User: The target is a HIT domain-containing protein from candidate phyla bacteria.

Target sequence: MYNHEPENYTCPFCIYVSDSKFKYLVYKDDYLSAFISSAMWPHNPGIVIIIPNKHIENIYDMPDSLLAETHILAKKLALAMKIAYRCHGVSIRQHNEPAGNQEVMHYHFQIIPRYNNDDLYINHRKKSDILNDERLRFASLLKEQLKSDAN

Starting nanobody, numbered sequentially: QVQLVESGGGLVQAGGSLRLSCAASGSVDNVLEVGWYRQAPGKERELVAAIFNGGKITYADSVKGRFTISRDNAKNTVYLQMNSLKPEDTAVYYCNFFLLSFEDGKVEVKDYWGKGTPVTVSS

The predicted pose of the binder on its target:
């Protein structure tokens, strides 16, 4: 069995999806939401998370079509991030099950801005919370960039 | 450390013009957003105009067509040309530089705000 969610789990991402006033939203359609992560590694601020709007725990339970749409949205967001952040590269991660480093039991796809010598993998254990004001600023940057790209 | 020096505010009659300036001291490499915000008494601070990395310019709907933001990268200065001023433009105007500082891959977020410059538009 590959489901690890506790009984009576309160999913923080489902709360974000249902909150019409969620400030850190970057993109939302009928099936997917994307927002700025509350967490960061020391030199990689402004991480974007894509989630299905429906509560789906991990990759094993994701419909194939939704997996495909997630990757298409990830490409769009990565291109926007390259322009908006002027980052040197992008890393994409998706974690499944506790042994795979999944910490929130809702399927999520991470898009991480990368900079030369940023030591992302060396700093693995130095995760911290992004400041709320900074989180808002990154959300604005990407929202504005996505509007520009839609034209 | 960056310090922002704002100028150009003051009292003006409705229909008049003002040009705000904000000069940044120090290094302002990798600016992600530079812009002007304003706060009227009893209201929340709102975006007026911004230049985003990639060159996109955004204006609040209430100022579009009347205000023009511009930037002189050589002087590290951002300007707000405010034409056809209305009493509802009365506010304290703040400049803001939002950027990433770099030192050999050690990226840090920097969010610099000016002290604000008052603008009063009389009818």
């Amino acid at each position: 069995m590959y489901n690890h969610e506790p009984e009576n789990y309160t999913c923080p991402f489902c709360i974000y999806v249902s909150d019409s006033k969620f400030k850190y939203l970057v993109y939302k359609d009928d099936y997917l939401s994307a927002f700025i992560s509350s967490a960061m590694w020391p030199h990689n601020p402004g991480i974007v998370i894509i989630i299905p709007n429906k509560h789906i725990e991990n990759i094993y339970d994701m419909p194939d079509s939704l997996l495909a749409e997630t990757h298409i949205l990830a490409k769009k967001l990565a291109l926007a991030m390259k322009i908006a952040y002027r980052c040197h590269g992008v890393s994409i991660r998706q974690h499944n099950e506790p042994a795979g480093n999944q910490e929130v039991m809702h399927y999520h796809f991470q898009i991480i801005p990368r900079y030369n010598n940023d030591d992302l993998y060396i700093n693995h254990r130095k995760k911290s919370d992004i400041l709320n004001d900074e989180r808002l600023r990154f959300a604005s940057l990407l929202k504005e960039q996505l509007k520009s790209d839609a034209n | 450390q960056v310090q922002l020096v704002e100028s150009g505010g003051g009292l003006v009659q409705a229909g008049g013009s003002l040009r705000l300036s904000c000069a940044a001291s120090g290094s302002v490499d990798n600016v992600l957003e530079v812009g002007w915000y304003r706060q009227a008494p009893g209201k929340e601070r709102e975006l007026v105009a911004a230049i985003f990395n990639g060159g996109k310019i955004t204006y609040a709907d209430s100022v579009k067509g009347r205000f023009t933001i511009s930037r002189d990268n050589a002087k590290n200065t951002v300007y707000l040309q405010m034409n056809s001023l209305k009493p509802e433009d009365t506010a304290v105007y703040y400049c803001n530089f939002f950027l990433l500082s770099f030192e050999d891959g050690k990226v840090e977020v920097k969010d610099y705000w000016g002290k604000g410059t008052p603008v009063t538009v009389s009818s």

Model: All structures and binding changes here come from a model's predictions, not from measurements.

User: The binder's F52 rests on target L141 and E144, and its D111 forms a salt bridge with target R137. If we make F52Y and D111N, do we lose affinity?

Model: No, we're predicted to gain it, so this becomes the template. Y52 keeps both contacts and also reaches target S140, while N111 trades the salt bridge for a hydrogen bond to target D133. Removing a negative charge near that acidic residue may help, though either mutation could be responsible.

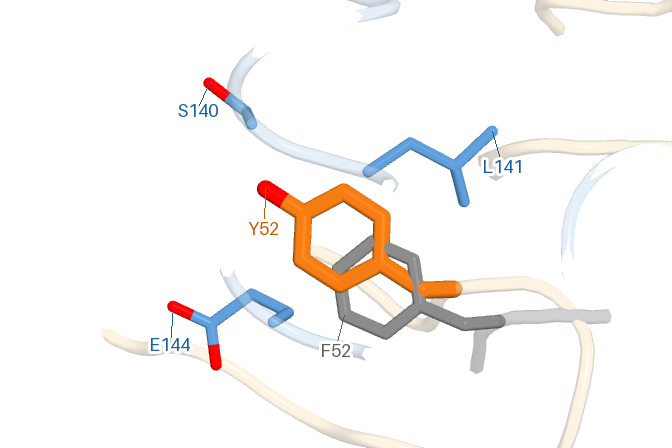
F52Y beside target S140, L141 and E144, with the old side chain gray, the new one orange and target residues blue. Throughout, dashed lines are the polar contacts of just the one model drawn; some don't hold up in repeat predictions, and the text doesn't count them.

User: Would D104G and E108V, at CDR3 positions with no steady target contact, hurt how the binder sticks?

Model: No, they're expected to help, actually, and both join the template. Neither new residue makes steady contact, so the interface doesn't readily explain the gain. Shedding two negative charges or altering the loop's shape might contribute.

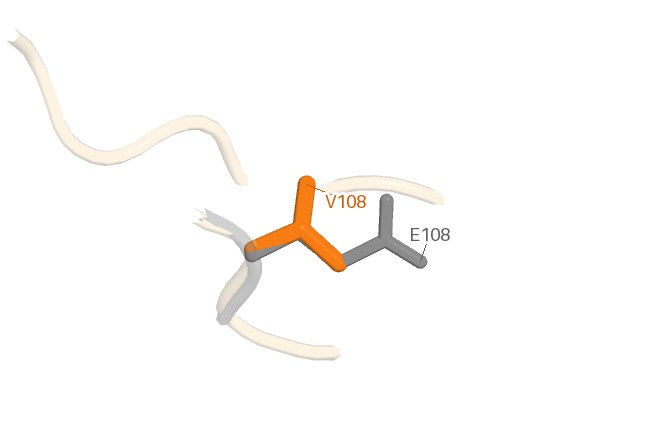
E108V, with no target residue close enough to show.

User: In CDR2, G54 only grazes target I83 and Q145, while CDR3's L100 lies against target Y115. Could G54I with L100S boost binding?

Model: No, it's predicted to reduce binding sharply, and the template stays. The model can't place this mutant reliably. Isoleucine may crowd a spot suited to glycine, and serine probably gives up hydrophobic contact with Y115.

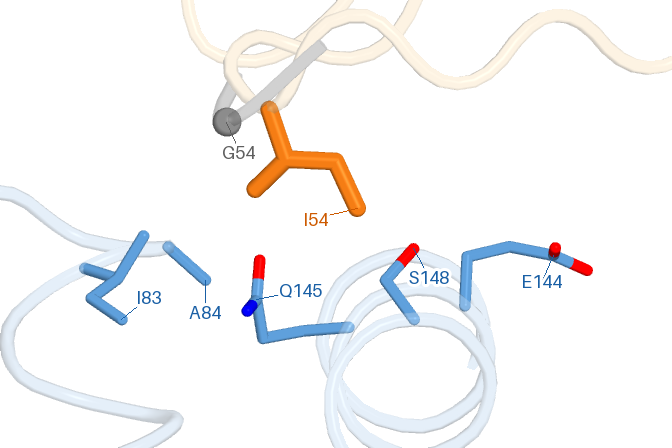
G54I near target I83, A84, E144, Q145 and S148.

User: The binder's Y52 touches target L141 and E144, and its F98 sits against target E134, R137 and F138. Does Y52H with F98V reduce binding?

Model: Yes, the predicted drop is large, with no dependable binding arrangement. Both replacements are smaller and plausibly cover less of this target helix, but their effects can't be separated.

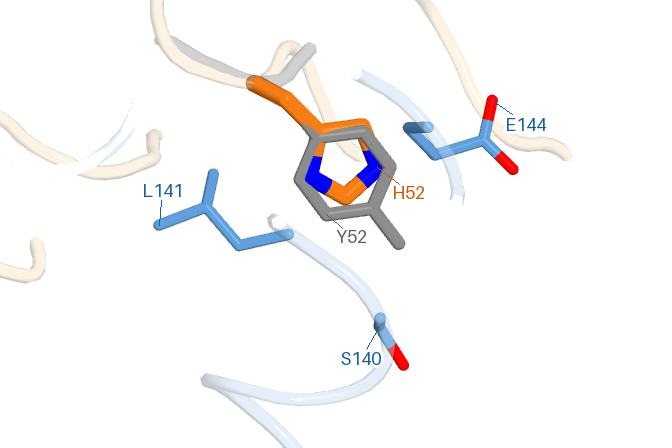
Y52H beside target S140, L141 and E144.

User: CDR1's L32 contacts target F138 and L141. CDR3's V107 touches target P45 and Y115, and its backbone hydrogen-bonds to target H43. With L32R and V107S, do we lose affinity?

Model: Yes, predicted affinity falls steeply, and no convincing complex emerges. Serine could still make the backbone bond, so the likelier problem is putting charged or polar groups against hydrophobic surfaces.

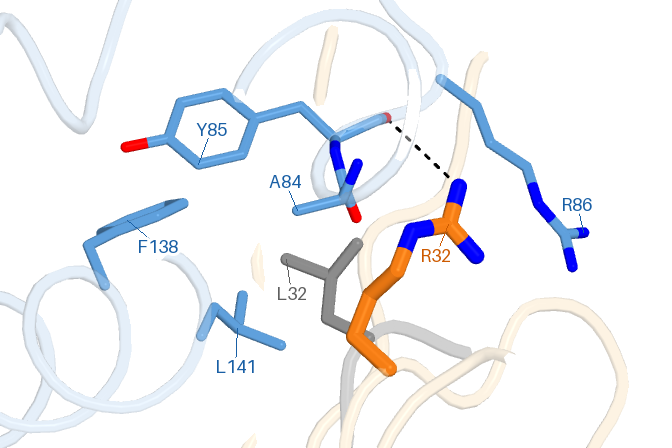
L32R among target A84, Y85, R86, F138 and L141.

User: The binder's N53 touches target A84 and R86 and hydrogen-bonds to A84's backbone. In the current template, N111 bonds to both target D133 and R137. Would N53Y with N111H hurt?

Model: Yes, it's predicted to hurt badly. Y53 keeps only the R86 contact, and H111 switches to target E134. Binder N30 also loses its bond to target Y85's backbone. The rings may be too bulky to reproduce the asparagines' hydrogen bonds.

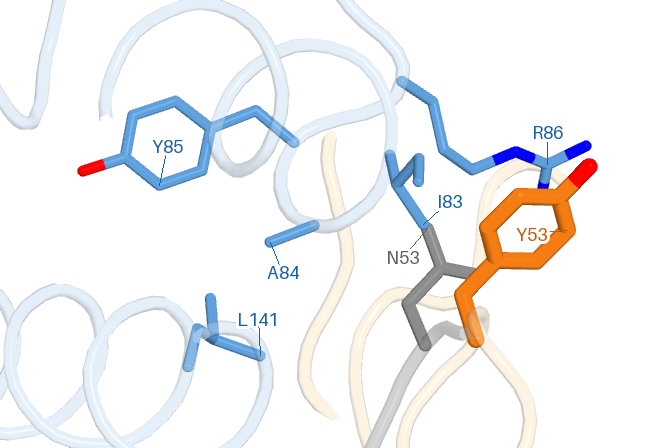
N53Y near target I83, A84, Y85, R86 and L141.

User: The binder's T58 just brushes target E144, and its L99 has no steady partner. Could T58S with L99I boost binding?

Model: Yes, it's predicted to, and this mutant is the new template. S58 still only brushes E144, and I99 has no steady partner either. Binder N30 gains contact with target R86, hinting at a subtle loop adjustment, but the cause is unclear.

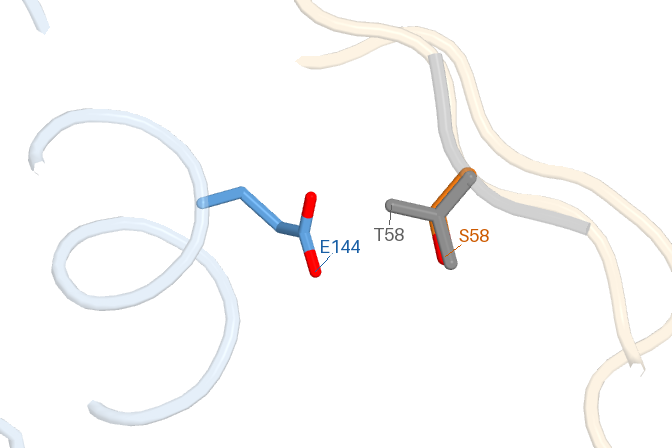
T58S near target E144.

User: CDR1's N30 now leans on target R86 and hydrogen-bonds to target Y85's backbone, while the binder's N96 bonds to target R137. Does N30Q with N96E reduce binding?

Model: Yes, greatly, in the prediction, which leaves the binder's position uncertain. Glutamate might seem a natural partner for R137, but binder E33 already pairs with it. Extra charge there, or the added length of either side chain, may disturb closely spaced hydrogen bonds.

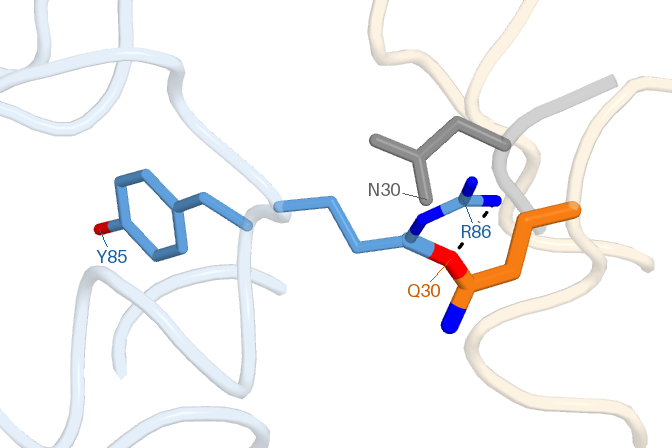
N30Q beside target Y85 and R86.

User: The binder's L32 lies against target F138 and L141. Its K106 touches target H43, bonds to target N117's backbone and forms a salt bridge with target D119. If we make L32I and K106Q, do we lose affinity?

Model: Yes, affinity is expected to fall. I32 keeps both contacts and Q106 hydrogen-bonds to all three partners, but the salt bridge is gone. Binder L100 also moves from target Y115 to Y85 and F138. The lost charge pair or that repacking could explain the drop.

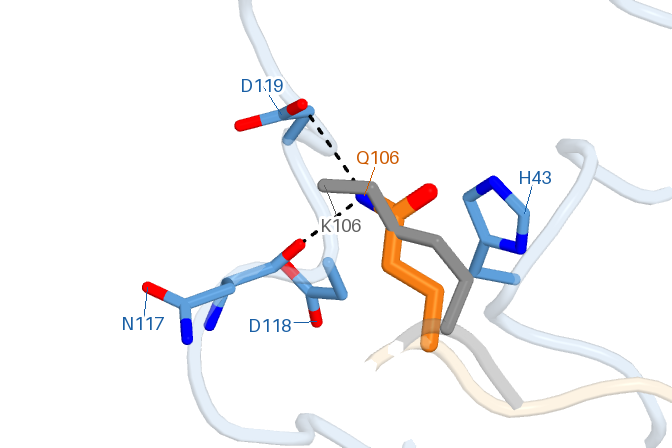
K106Q beside target H43, N117, D118 and D119.

User: CDR2's K56 rests on target E144 and bonds to target K147's backbone, while nearby S58 hardly reaches E144. Would K56R with S58T hurt?

Model: Yes, it's predicted to hurt. R56 forms a salt bridge with E144 and T58 hydrogen-bonds to it, so new polar contacts don't guarantee a gain. R56 still touches K147 but loses the backbone bond, and binder N53 stops resting on target R86, which may outweigh them.

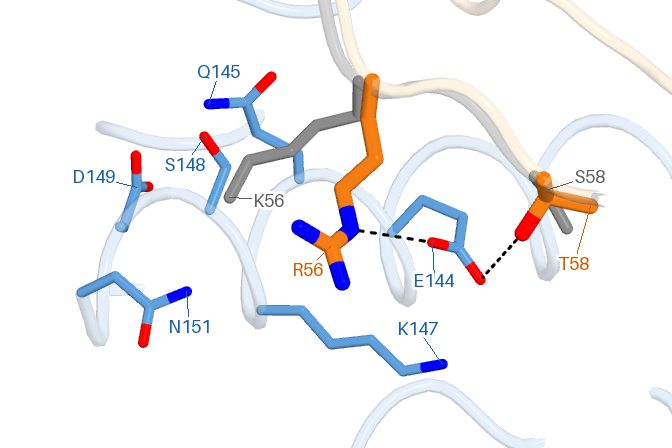
K56R and S58T near target E144, Q145, K147, S148 and D149.

User: The binder's Y52 covers target L141 and E144, and its K56 contacts target E144 and K147. Could Y52I with K56R boost binding?

Model: No, modelled binding weakens a great deal. I52 retains only L141, while R56 bonds to E144's backbone and touches target E144, K147 and S148. Since the previous K56R mutant is predicted to lose less, removing the aromatic ring probably adds to the damage.

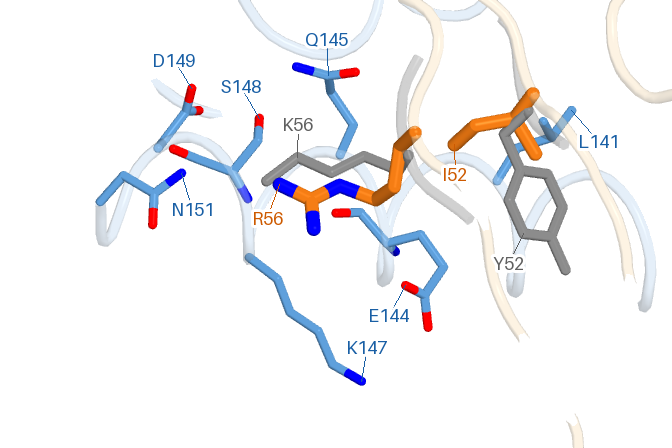
Y52I and K56R near target L141, E144, Q145, K147 and S148.

User: Does Y52F, at that same L141 and E144 site on the target, reduce binding when paired with I99G, where the binder makes no steady contact?

Model: Yes, a large reduction is predicted. F52 keeps both contacts and G99 makes no steady ones, but binder L32 loses target F138, and binder K56 leaves target E144 and K147. Glycine may loosen CDR3 between F98 and L100, though the missing hydroxyl could matter too.

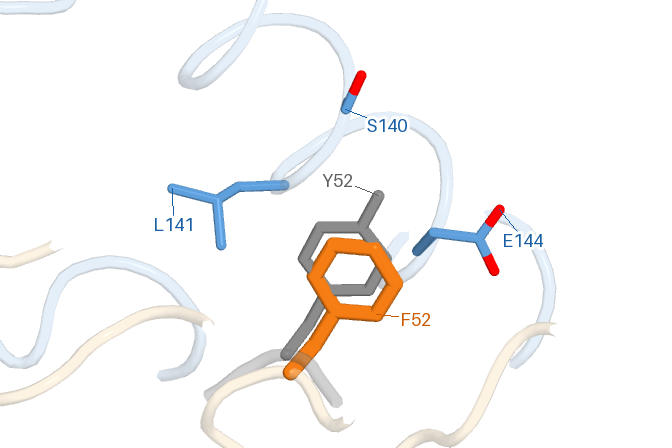
Y52F beside target S140, L141 and E144.

User: The binder's L32 sits on target F138 and L141, and its G105 skims target N116. With L32D and G105S, do we lose affinity?

Model: Yes, predicted affinity plunges. D32 abandons the hydrophobic pair for a salt bridge with target R86, and S105 bonds to N116's backbone. The binder shifts, breaking the bonds from its N30 and N53 to the target backbone. As with L32R, a charge seems poorly suited to this patch.

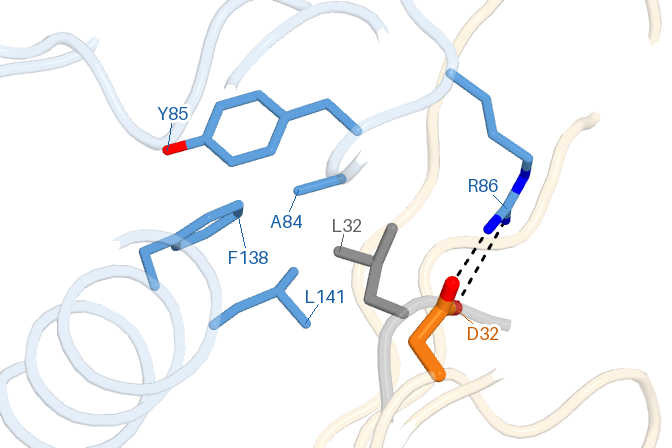
L32D among target A84, Y85, R86, F138 and L141.

User: Would combining Y52F and K56R hurt, given that Y52 touches target L141 and E144, and K56 touches target E144 and K147?

Model: Yes, it's expected to hurt. F52 holds its contacts and R56 pairs with E144, but R56 loses the backbone bond and sits near K147's positive charge, which may repel it. The computed drop is smaller than for Y52F with I99G, suggesting that the glycine is costly, and smaller than for Y52I with K56R, favoring a ring at 52.

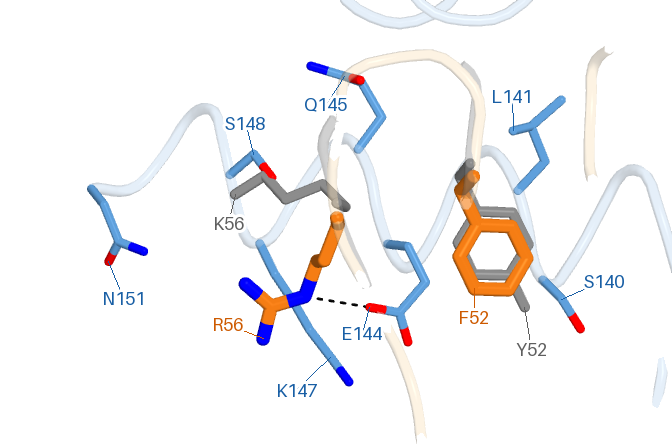
Y52F and K56R near target S140, L141, E144, Q145 and K147.

User: The binder's N111 bridges target D133 and R137, and its Y52 lies on target L141 and E144. Could Y52I with N111D boost binding?

Model: No, it's expected to reduce binding severely. I52 keeps both contacts this time, and D111 regains the R137 salt bridge but loses D133. Binder F98 also loses target E134. The missing ring and a negative charge near those acidic residues are both plausible causes.

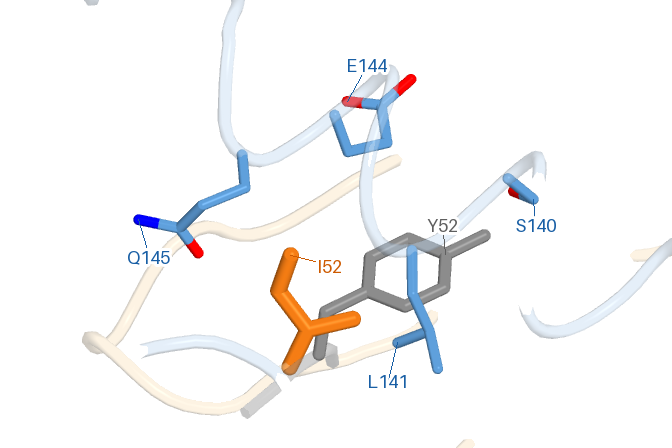
Y52I beside target S140, L141, E144 and Q145.

User: CDR3's K106 engages target H43, N117 and D119, and its V109 nestles against target P45, E134 and F138. Does K106N with V109R reduce binding?

Model: Yes, the model predicts a heavy loss and settles on no reliable complex. Asparagine cannot form the D119 salt bridge, and arginine is probably too large and charged for valine's niche, despite nearby E134. The template stays.

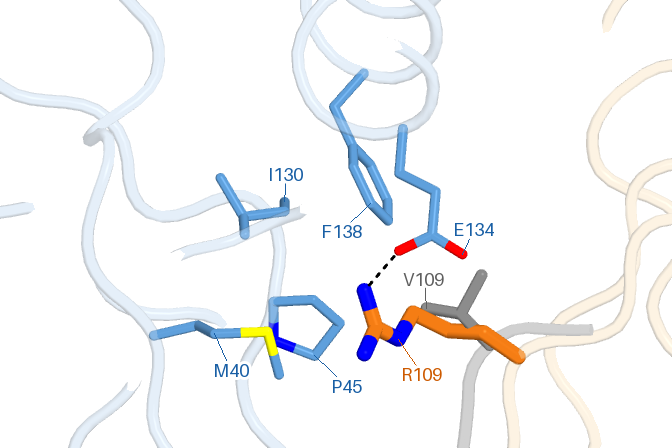
V109R among target M40, P45, I130, E134 and F138.

User: Which design is best overall, and what does this target want?

Model: The best carries F52Y, T58S, L99I, D104G, E108V and D111N. Its modelled interface is confident, and its predicted binding is far better than the starting nanobody's.

Final sequence: QVQLVESGGGLVQAGGSLRLSCAASGSVDNVLEVGWYRQAPGKERELVAAIYNGGKISYADSVKGRFTISRDNAKNTVYLQMNSLKPEDTAVYYCNFFILSFEGGKVVVKNYWGKGTPVTVSS

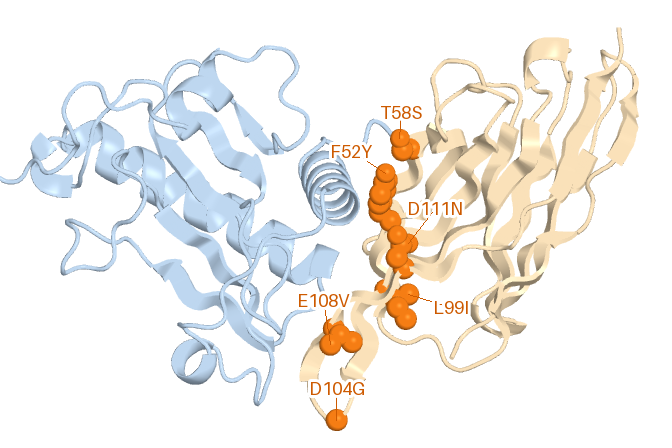
The final complex, with the target pale blue, the binder pale orange and mutated side chains as orange spheres.

Because the mutations come in pairs, preferences at single positions are inferences. The predictions favor hydrophobic binder residues along the target helix bearing F138 and L141: leucine at 32, aromatic rings at 52 and 98, and a compact valine at 109. Binder L100 and V107 cover target Y115.

Around these, they favor precisely fitting polar groups. Binder E33, Y37, N96 and N111 all engage target R137, with neutral N111 also reaching D133. Asparagines at 30 and 53 bond to the target backbone at Y85 and A84, and lysines at 56 and 106 meet target K147's backbone and D119, respectively.

The predictions argue against charges at binder positions 32 and 109, smaller side chains at 52 and 98, bulkier replacements for the asparagines, glycine at 99, and giving up hydrophobic contact or backbone bonds for a new salt bridge.